The target is holo-[acyl-carrier-protein] synthase from Nitrobacteraceae: MMVLGHGVDLVDVESIRRWIEDPRDPLVSRCFNAEEITEIGEGSDRVERLAGRFAAKEAVLKALGTGYGAGISFKDVVVRRNAGCPPEVVLRGGAASAAAAMGVIDWKLSISHAGGMSIASAIALGVPPQSAHPAEGPR

The starting design is a 63-residue minibinder: MTKKLREDYKELGKLQRRLAYVNRALASGKPSAADVKALKADRIMIERFLRIIRHSIAEQLAQ

Predicted complex (target, then binder):
């Protein structure tokens, strides 16, 4: 299994706070699915969790090499956290199709917070689609 | 034009004006080093949201 892509993204938590505190702008609902919003909840660390997931979505899109809107929606990248587990990446729609075309089987996602910043690292793991094109020459 | 599309264009306009302000401030050379850092952070976020809004508009226009 090989590294097929790697993305890193850094997000300023205060920038996220300013945007989510603007009641005129529903950008949170444009970036996050209802299930994600519910999972993040309403606690005092909500802004930091939103910033971390925003960074994670960006990191995944960078790892796919699709950062210029090639029919891939930001909401296609879903970050989930099962109790006691690291965050997981679930891809939908165009993002899932792009990952499959690259041969991605698994993701390693890490999110960290310090100094008013959130950082996410996403590593795409899998097998290049060379198995669909026989190796050069006989077998 | 649908309500959603009209709202998206309104958000696009607001983001474009905020970006123009940030770019003018950065080009002026007047902000302190701390203010430059904050302005650059704002620019990064504005550009990210512009990408998201433009994608939403493009999807709606393709329907």

The site centers on a hydrophobic patch formed by the target's I16, W19, L27, C31, F54 and F74. Around it lie charged residues, including D9, R18, D25, R30 and E58, and a loop containing Y68, I72 and S73. The binder meets this surface with two helices. Every structure and binding effect here is computed, not measured. Each mutant is built on the best design so far and is discarded unless it improves on it.

## D8E, E11D and R48K

Binder D8 forms a salt bridge with target R30, binder E11 touches target P26 near the like-charged D25, and binder R48 contacts target D9, L10 and F54. Do D8E, E11D and R48K together cost affinity?

No, predicted affinity rises sharply, and all three carry forward. E8 and D11 both pair with target R30, while K48 keeps target D9 and F54. Trading repulsion for attraction at position 11 may help, but no substitution is tested alone.

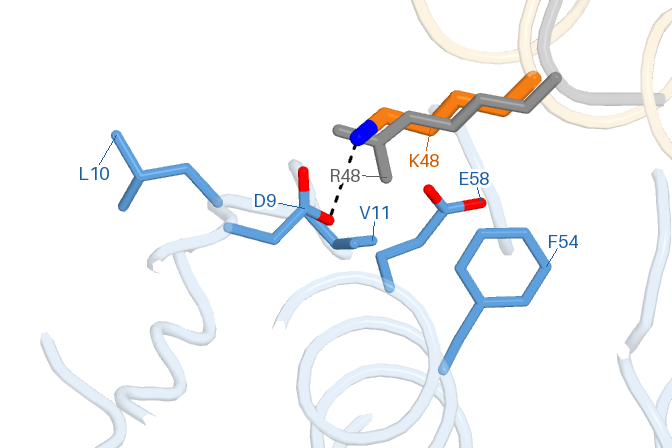
R48K beside target D9, L10, F54 and E58, with the old side chain gray, the new one orange and target residues blue. Each close-up shows one of several predicted models, with close polar atoms joined by dashes; only those that persist from model to model count as bonds in the text.

## R51Q

Binder R51, on the second helix, now only grazes target E58 and Y68. Would a colleague be right to think R51Q weakens binding?

Yes, predicted binding is far weaker. Q51 rests against target Y68, and the contacts do little to explain the drop. A positive charge near target E58 may matter even without a steady salt bridge.

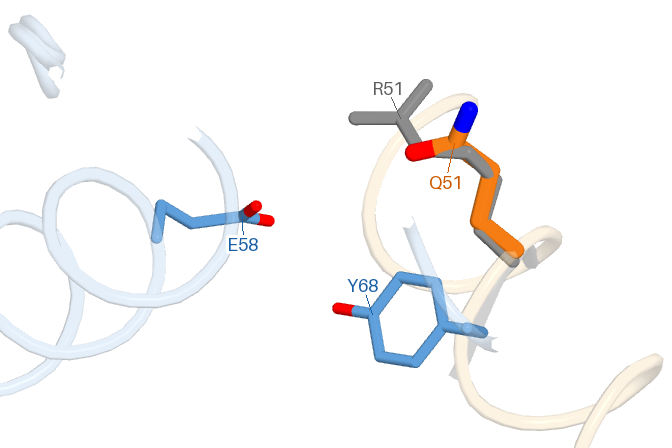
R51Q beside target E58 and Y68.

## E8Q, I53T and E59L

Binder E8 pairs with target R30, binder I53 lies against target L27 and R30, and binder E59 skims target G71. Does combining E8Q, I53T and E59L damage binding?

It does, severely, in the prediction. L59 reaches target G71 and S73, but Q8 and T53 hold no steady contact. The lost charge and the lost hydrophobic packing around target R30 are both plausible causes.

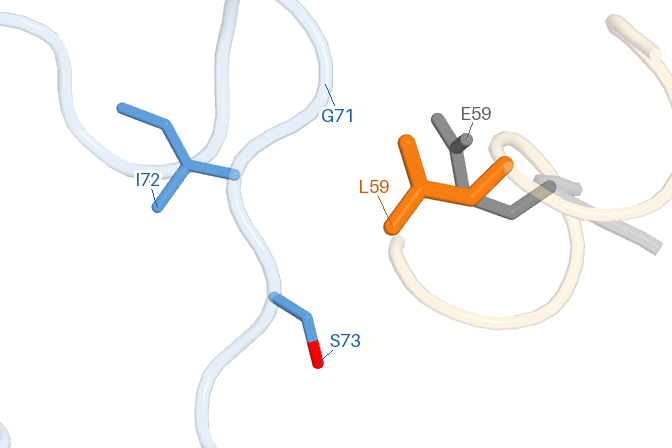
E59L beside target G71, I72 and S73.

## D42S

Binder D42, on the second helix, makes a salt bridge with target R18. What is D42S likely to do to binding?

The prediction is a large loss. S42 only brushes target S15, and salt bridges gained elsewhere do not compensate. Short, neutral serine probably cannot replace an acid facing an arginine.

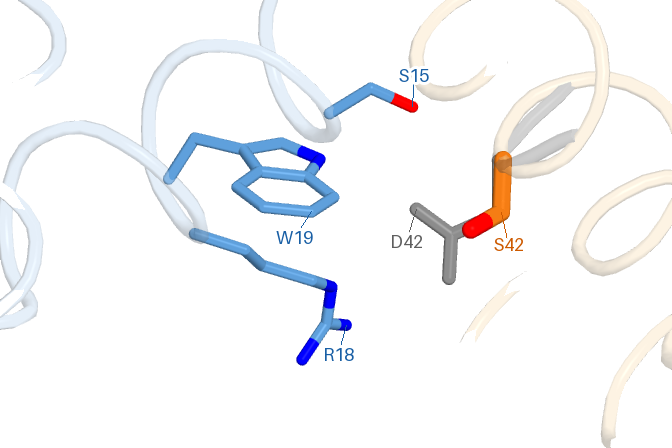
D42S beside target S15, R18 and W19.

## A38Q

Binder A38, a helical turn before D42, has no steady target contact. Is the A38Q mutant a tighter or a looser binder?

Looser, as modelled, even though Q38 hydrogen-bonds to target D12 and S15 and touches E14. The new contacts do not explain this, though exposed hydrogen bonds often gain little over those made with water.

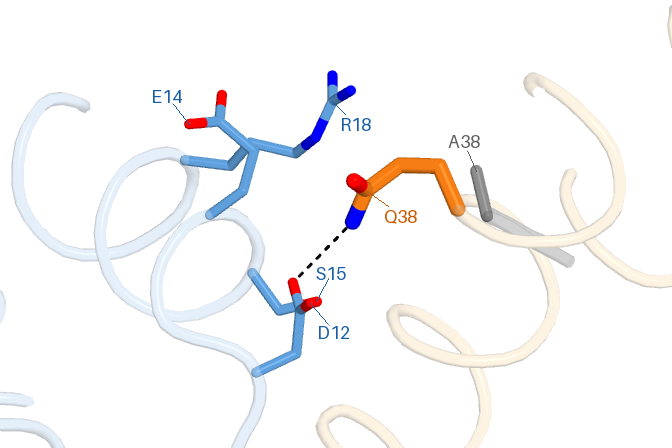
A38Q beside target D12, E14, S15 and R18.

## D11V, D42W and H55Y

Binder D11 and D42 pair with target R30 and R18, respectively, while binder H55 hydrogen-bonds to the backbone of target Y68 and I72. Do D11V, D42W and H55Y hurt binding?

Yes, predicted binding suffers badly. W42 covers target S15, R18 and W19, and Y55 spreads along the loop, but V11 makes only glancing contact. Losing two salt bridges may outweigh the added aromatic packing.

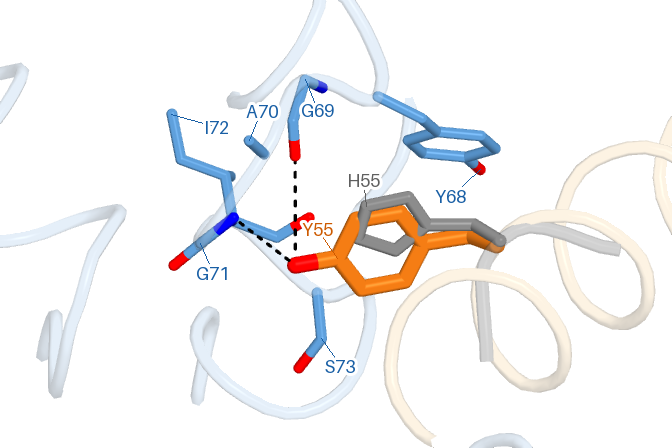
H55Y beside the target loop from Y68 to S73.

## K14W, K48N and F49M

Binder K14 contacts target W19 and D25, binder K48 contacts target D9 and F54, and binder F49 sits among target I16, W19, L27, C31 and F54. Does a mutant with K14W, K48N and F49M lose affinity?

Yes, it is predicted to lose a great deal. The complex cannot be modelled reliably, so the new contacts are unknown. Removing two salt-bridging lysines and the central ring could be too much at once.

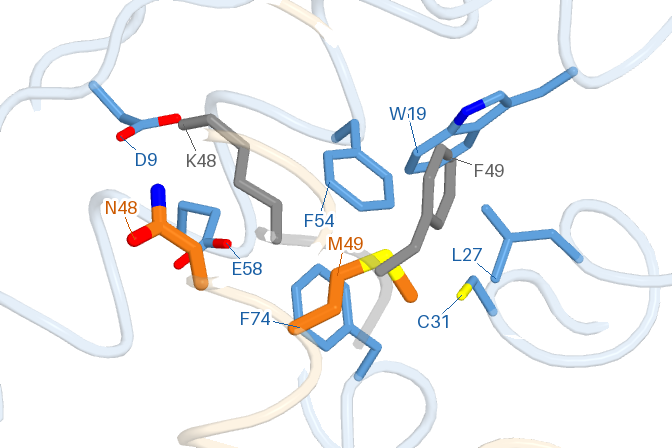
F49M and K48N beside target D9, W19, L27, C31, F54, E58 and F74.

## F49L

Binder F49 fills the middle of the hydrophobic patch. Is it true that F49L alone makes a poorer binder?

Yes, computed binding is weaker. L49 keeps target W19 and F54 but misses I16, L27 and C31. Hydrophobicity alone seems insufficient here, since the broad phenyl ring spans more of the patch.

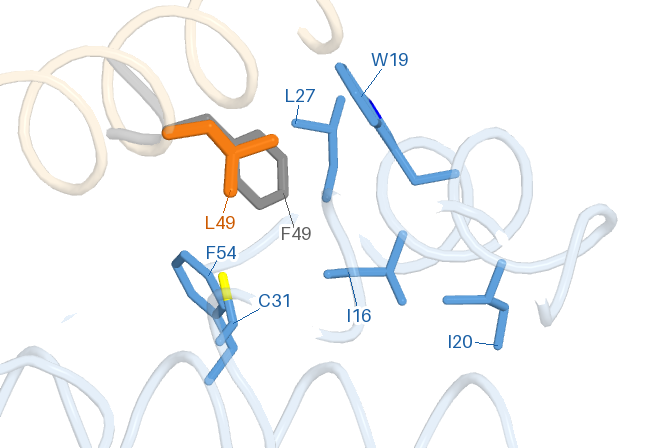
F49L beside target I16, W19, I20, L27, C31 and F54.

## D11L

Binder D11, on the first helix, shares target R30 with binder E8. Does D11L damage binding?

It doesn't: predicted binding improves, and this becomes the best design so far. L11 lies against target P26 and R30, while binder R51 gains a salt bridge with target E58. Leucine likely suits the proline ring and the arginine's carbon stem, with E8 still there to balance the charge.

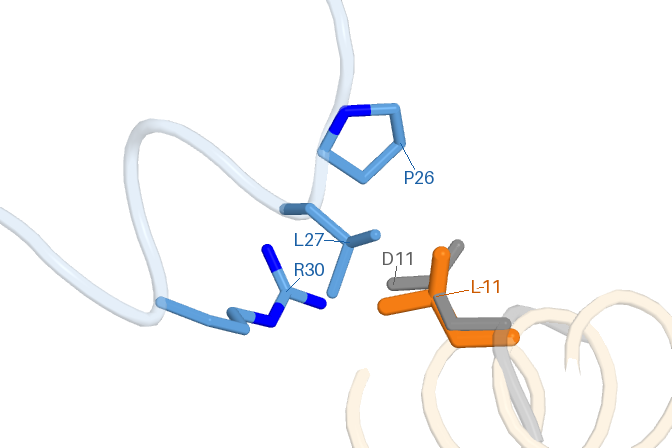
D11L beside target P26, L27 and R30.

## L15W

Binder L15, one turn further along, leans on target W19. What should we expect from L15W?

Much weaker binding is predicted. W15 adds contacts with target D25 and L27, but binder E7 and L11 lose target R30, and binder K14 loses target W19. The bulky ring may push the first helix out of place.

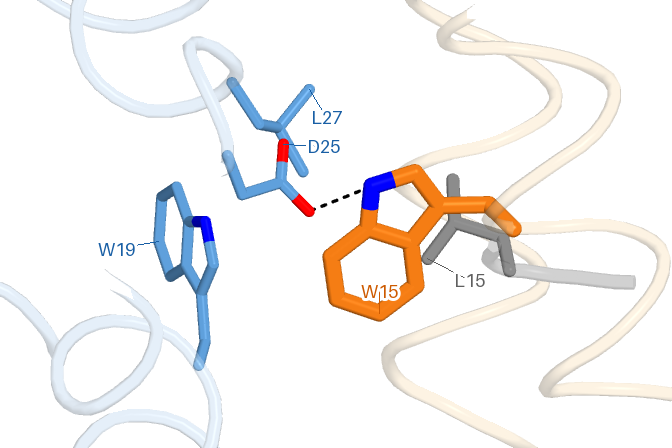
L15W beside target W19, D25 and L27.

## L11A, K48R and I52V

Binder L11 contacts target P26 and R30, binder K48 engages target D9, L10 and F54, and binder I52 touches target F54 and F74. Do L11A, K48R and I52V tighten or loosen binding?

They loosen it greatly in the model. A11 hardly reaches target R30, R48 lacks the hydrogen bond to target L10, and V52 shifts from target F54 toward R30 and C31. Shrinking two hydrophobic side chains may be costly, but the three effects cannot be separated.

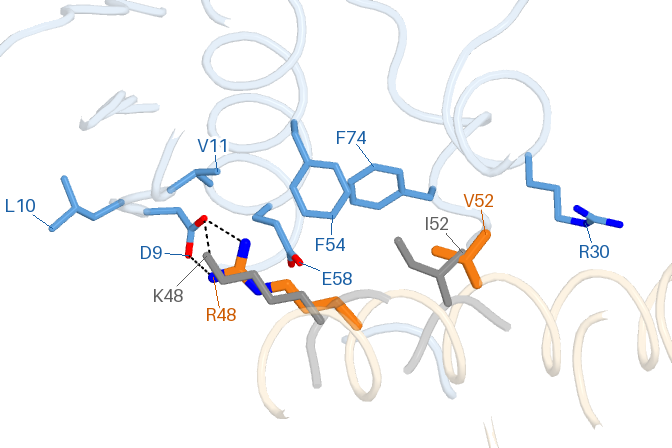
K48R and I52V beside target D9, L10, R30, F54 and F74.

## H55Y

Binder H55 lies along target Y68, I72 and S73, with hydrogen bonds to the backbone of the first two. Does H55Y on its own hurt binding?

No, predicted binding is essentially unchanged, and histidine stays. Y55 merely grazes target G69 and A70, suggesting that the loop hydrogen bonds are dispensable. It also hints that the earlier mutant containing H55Y owed its loss to the other substitutions.

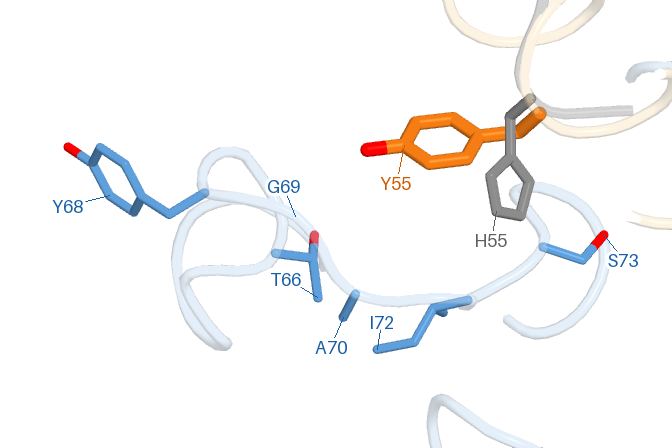
H55Y beside target Y68, G69, A70, I72 and S73.

## R18P, A38L and F49Q

Binder R18 rests on target W19, close to the target's own R18. Binder A38 skims target S15, and binder F49 occupies the hydrophobic patch. Do R18P, A38L and F49Q together lose affinity?

Yes, the predicted loss is large, and no trustworthy bound structure emerges. Proline can disrupt a helix, and glutamine is a polar guest in an oily patch, so either could contribute.

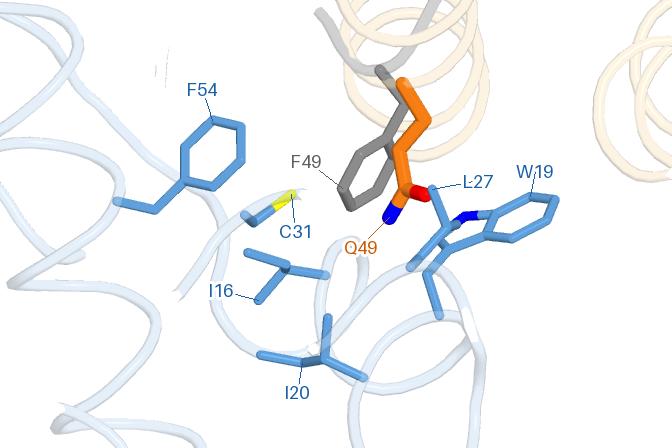
F49Q, laid onto the earlier design's pose, beside target I16, W19, L27, C31 and F54.

## I53T

Binder I53, one turn beyond F49, sits against target L27 and R30. Is a colleague right to suspect that I53T alone binds more poorly?

Yes, far more poorly by prediction. T53 makes no lasting target contact, probably because it is too short and polar for this surface. This substitution could by itself account for the earlier loss alongside E8Q and E59L.

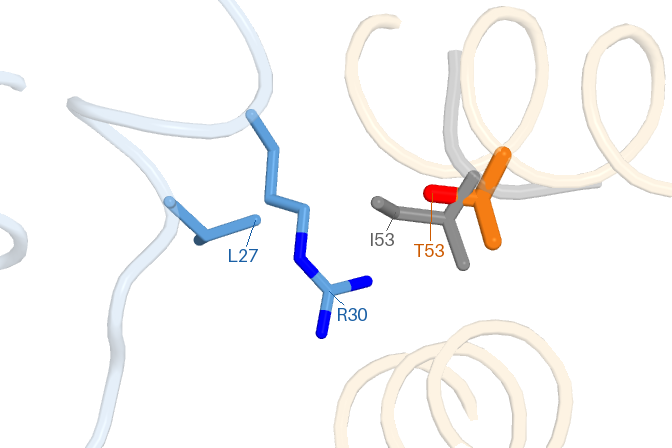
I53T beside target L27 and R30.

## K14Y

Binder K14, on the first helix, lies against target W19 and pairs with target D25. Does K14Y damage binding?

It does, and the computed loss is large. Y14 keeps target W19 but has no charge to offer D25, and binder E7 also loses its bridge to target R30. Lysine seems to do two jobs, packing with its stem and pairing with its tip.

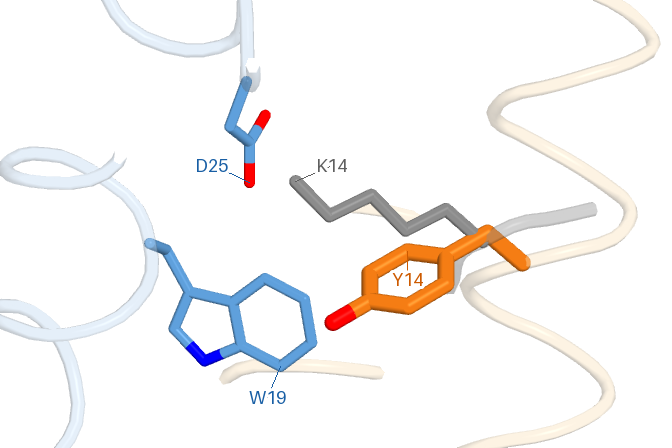
K14Y beside target W19 and D25.

## L11R, D42E and M45Q

Binder L11 touches target P26 and R30, binder D42 pairs with target R18, and binder M45 contacts target S15, I16 and F54. What are L11R, D42E and M45Q likely to do?

They are predicted to weaken binding. E42 keeps the salt bridge, and Q45 retains target S15 and I16 but not F54. R11 puts a positive charge beside target R30, a plausible culprit, though it is not tested alone.

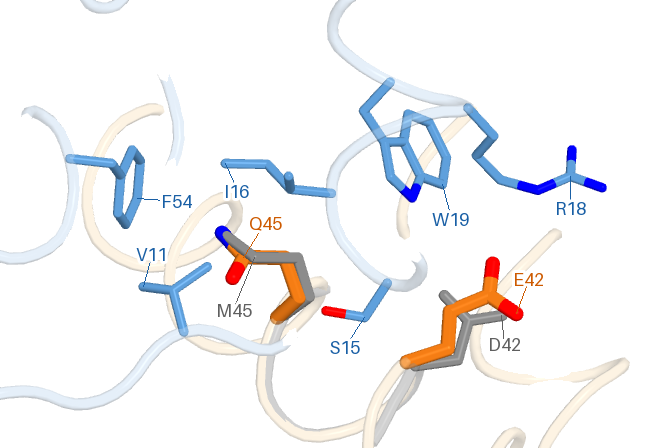
M45Q and D42E beside target S15, I16, R18, W19 and F54.

## E8D, A41L and M45Q

Binder E8 pairs with target R30, binder A41 touches target D12, and binder M45 meets target S15, I16 and F54. Is the mutant with E8D, A41L and M45Q tighter or looser?

Tighter, according to the prediction, and all three are kept. D8 preserves the salt bridge, L41 rests on target D12, and Q45 again contacts target S15 and I16. Binder K4 and E7 newly pack against target R30 and P26, respectively. No single substitution can be credited, but Q45 is evidently compatible with a gain.

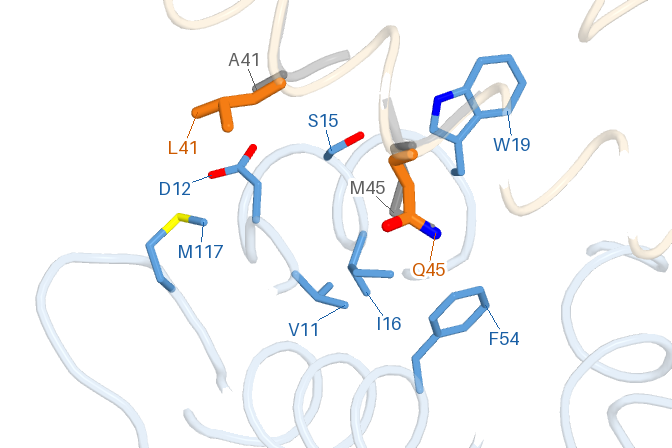
M45Q and A41L beside target D12, S15, I16, W19 and F54.

## What this target wants

That last mutant is the best design overall: MTKKLREDYKLLGKLQRRLAYVNRALASGKPSAADVKALKLDRIQIEKFLRIIRHSIAEQLAQ

With position 8 back to aspartate, it differs from the start by E11L, A41L, M45Q and R48K. Its interface is modelled with confidence, and its predicted binding is far stronger than the starting design's.

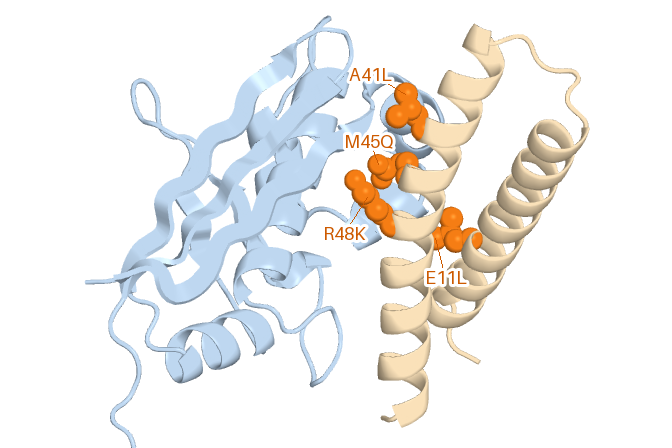
The final complex, with the target pale blue, the binder pale orange and side chains that differ from the start as orange spheres.

The predictions favor a binder with a well-fitted hydrophobic center: phenylalanine at 49 on the target's W19, L27, C31 and F54, isoleucine at 53 against target L27 and R30, and leucines at 11 and 15 facing target P26 and W19, respectively.

Around that center, they favor complementary charges: binder K14 for target D25, D42 for target R18, and R51 for target E58. An acid at binder position 8 for target R30, K48 for target D9, and the side chains of L41, Q45 and I52 also belong to the best design, but are tested only in combinations. Binder position 55 accepts histidine or tyrosine.

The predictions argue against shrinking binder positions 49 or 53, removing the charge at 14, 42 or 51, and placing tryptophan at 15 or glutamine at 38. Those last two both add contacts yet lower predicted affinity, so touching more of this target is not enough.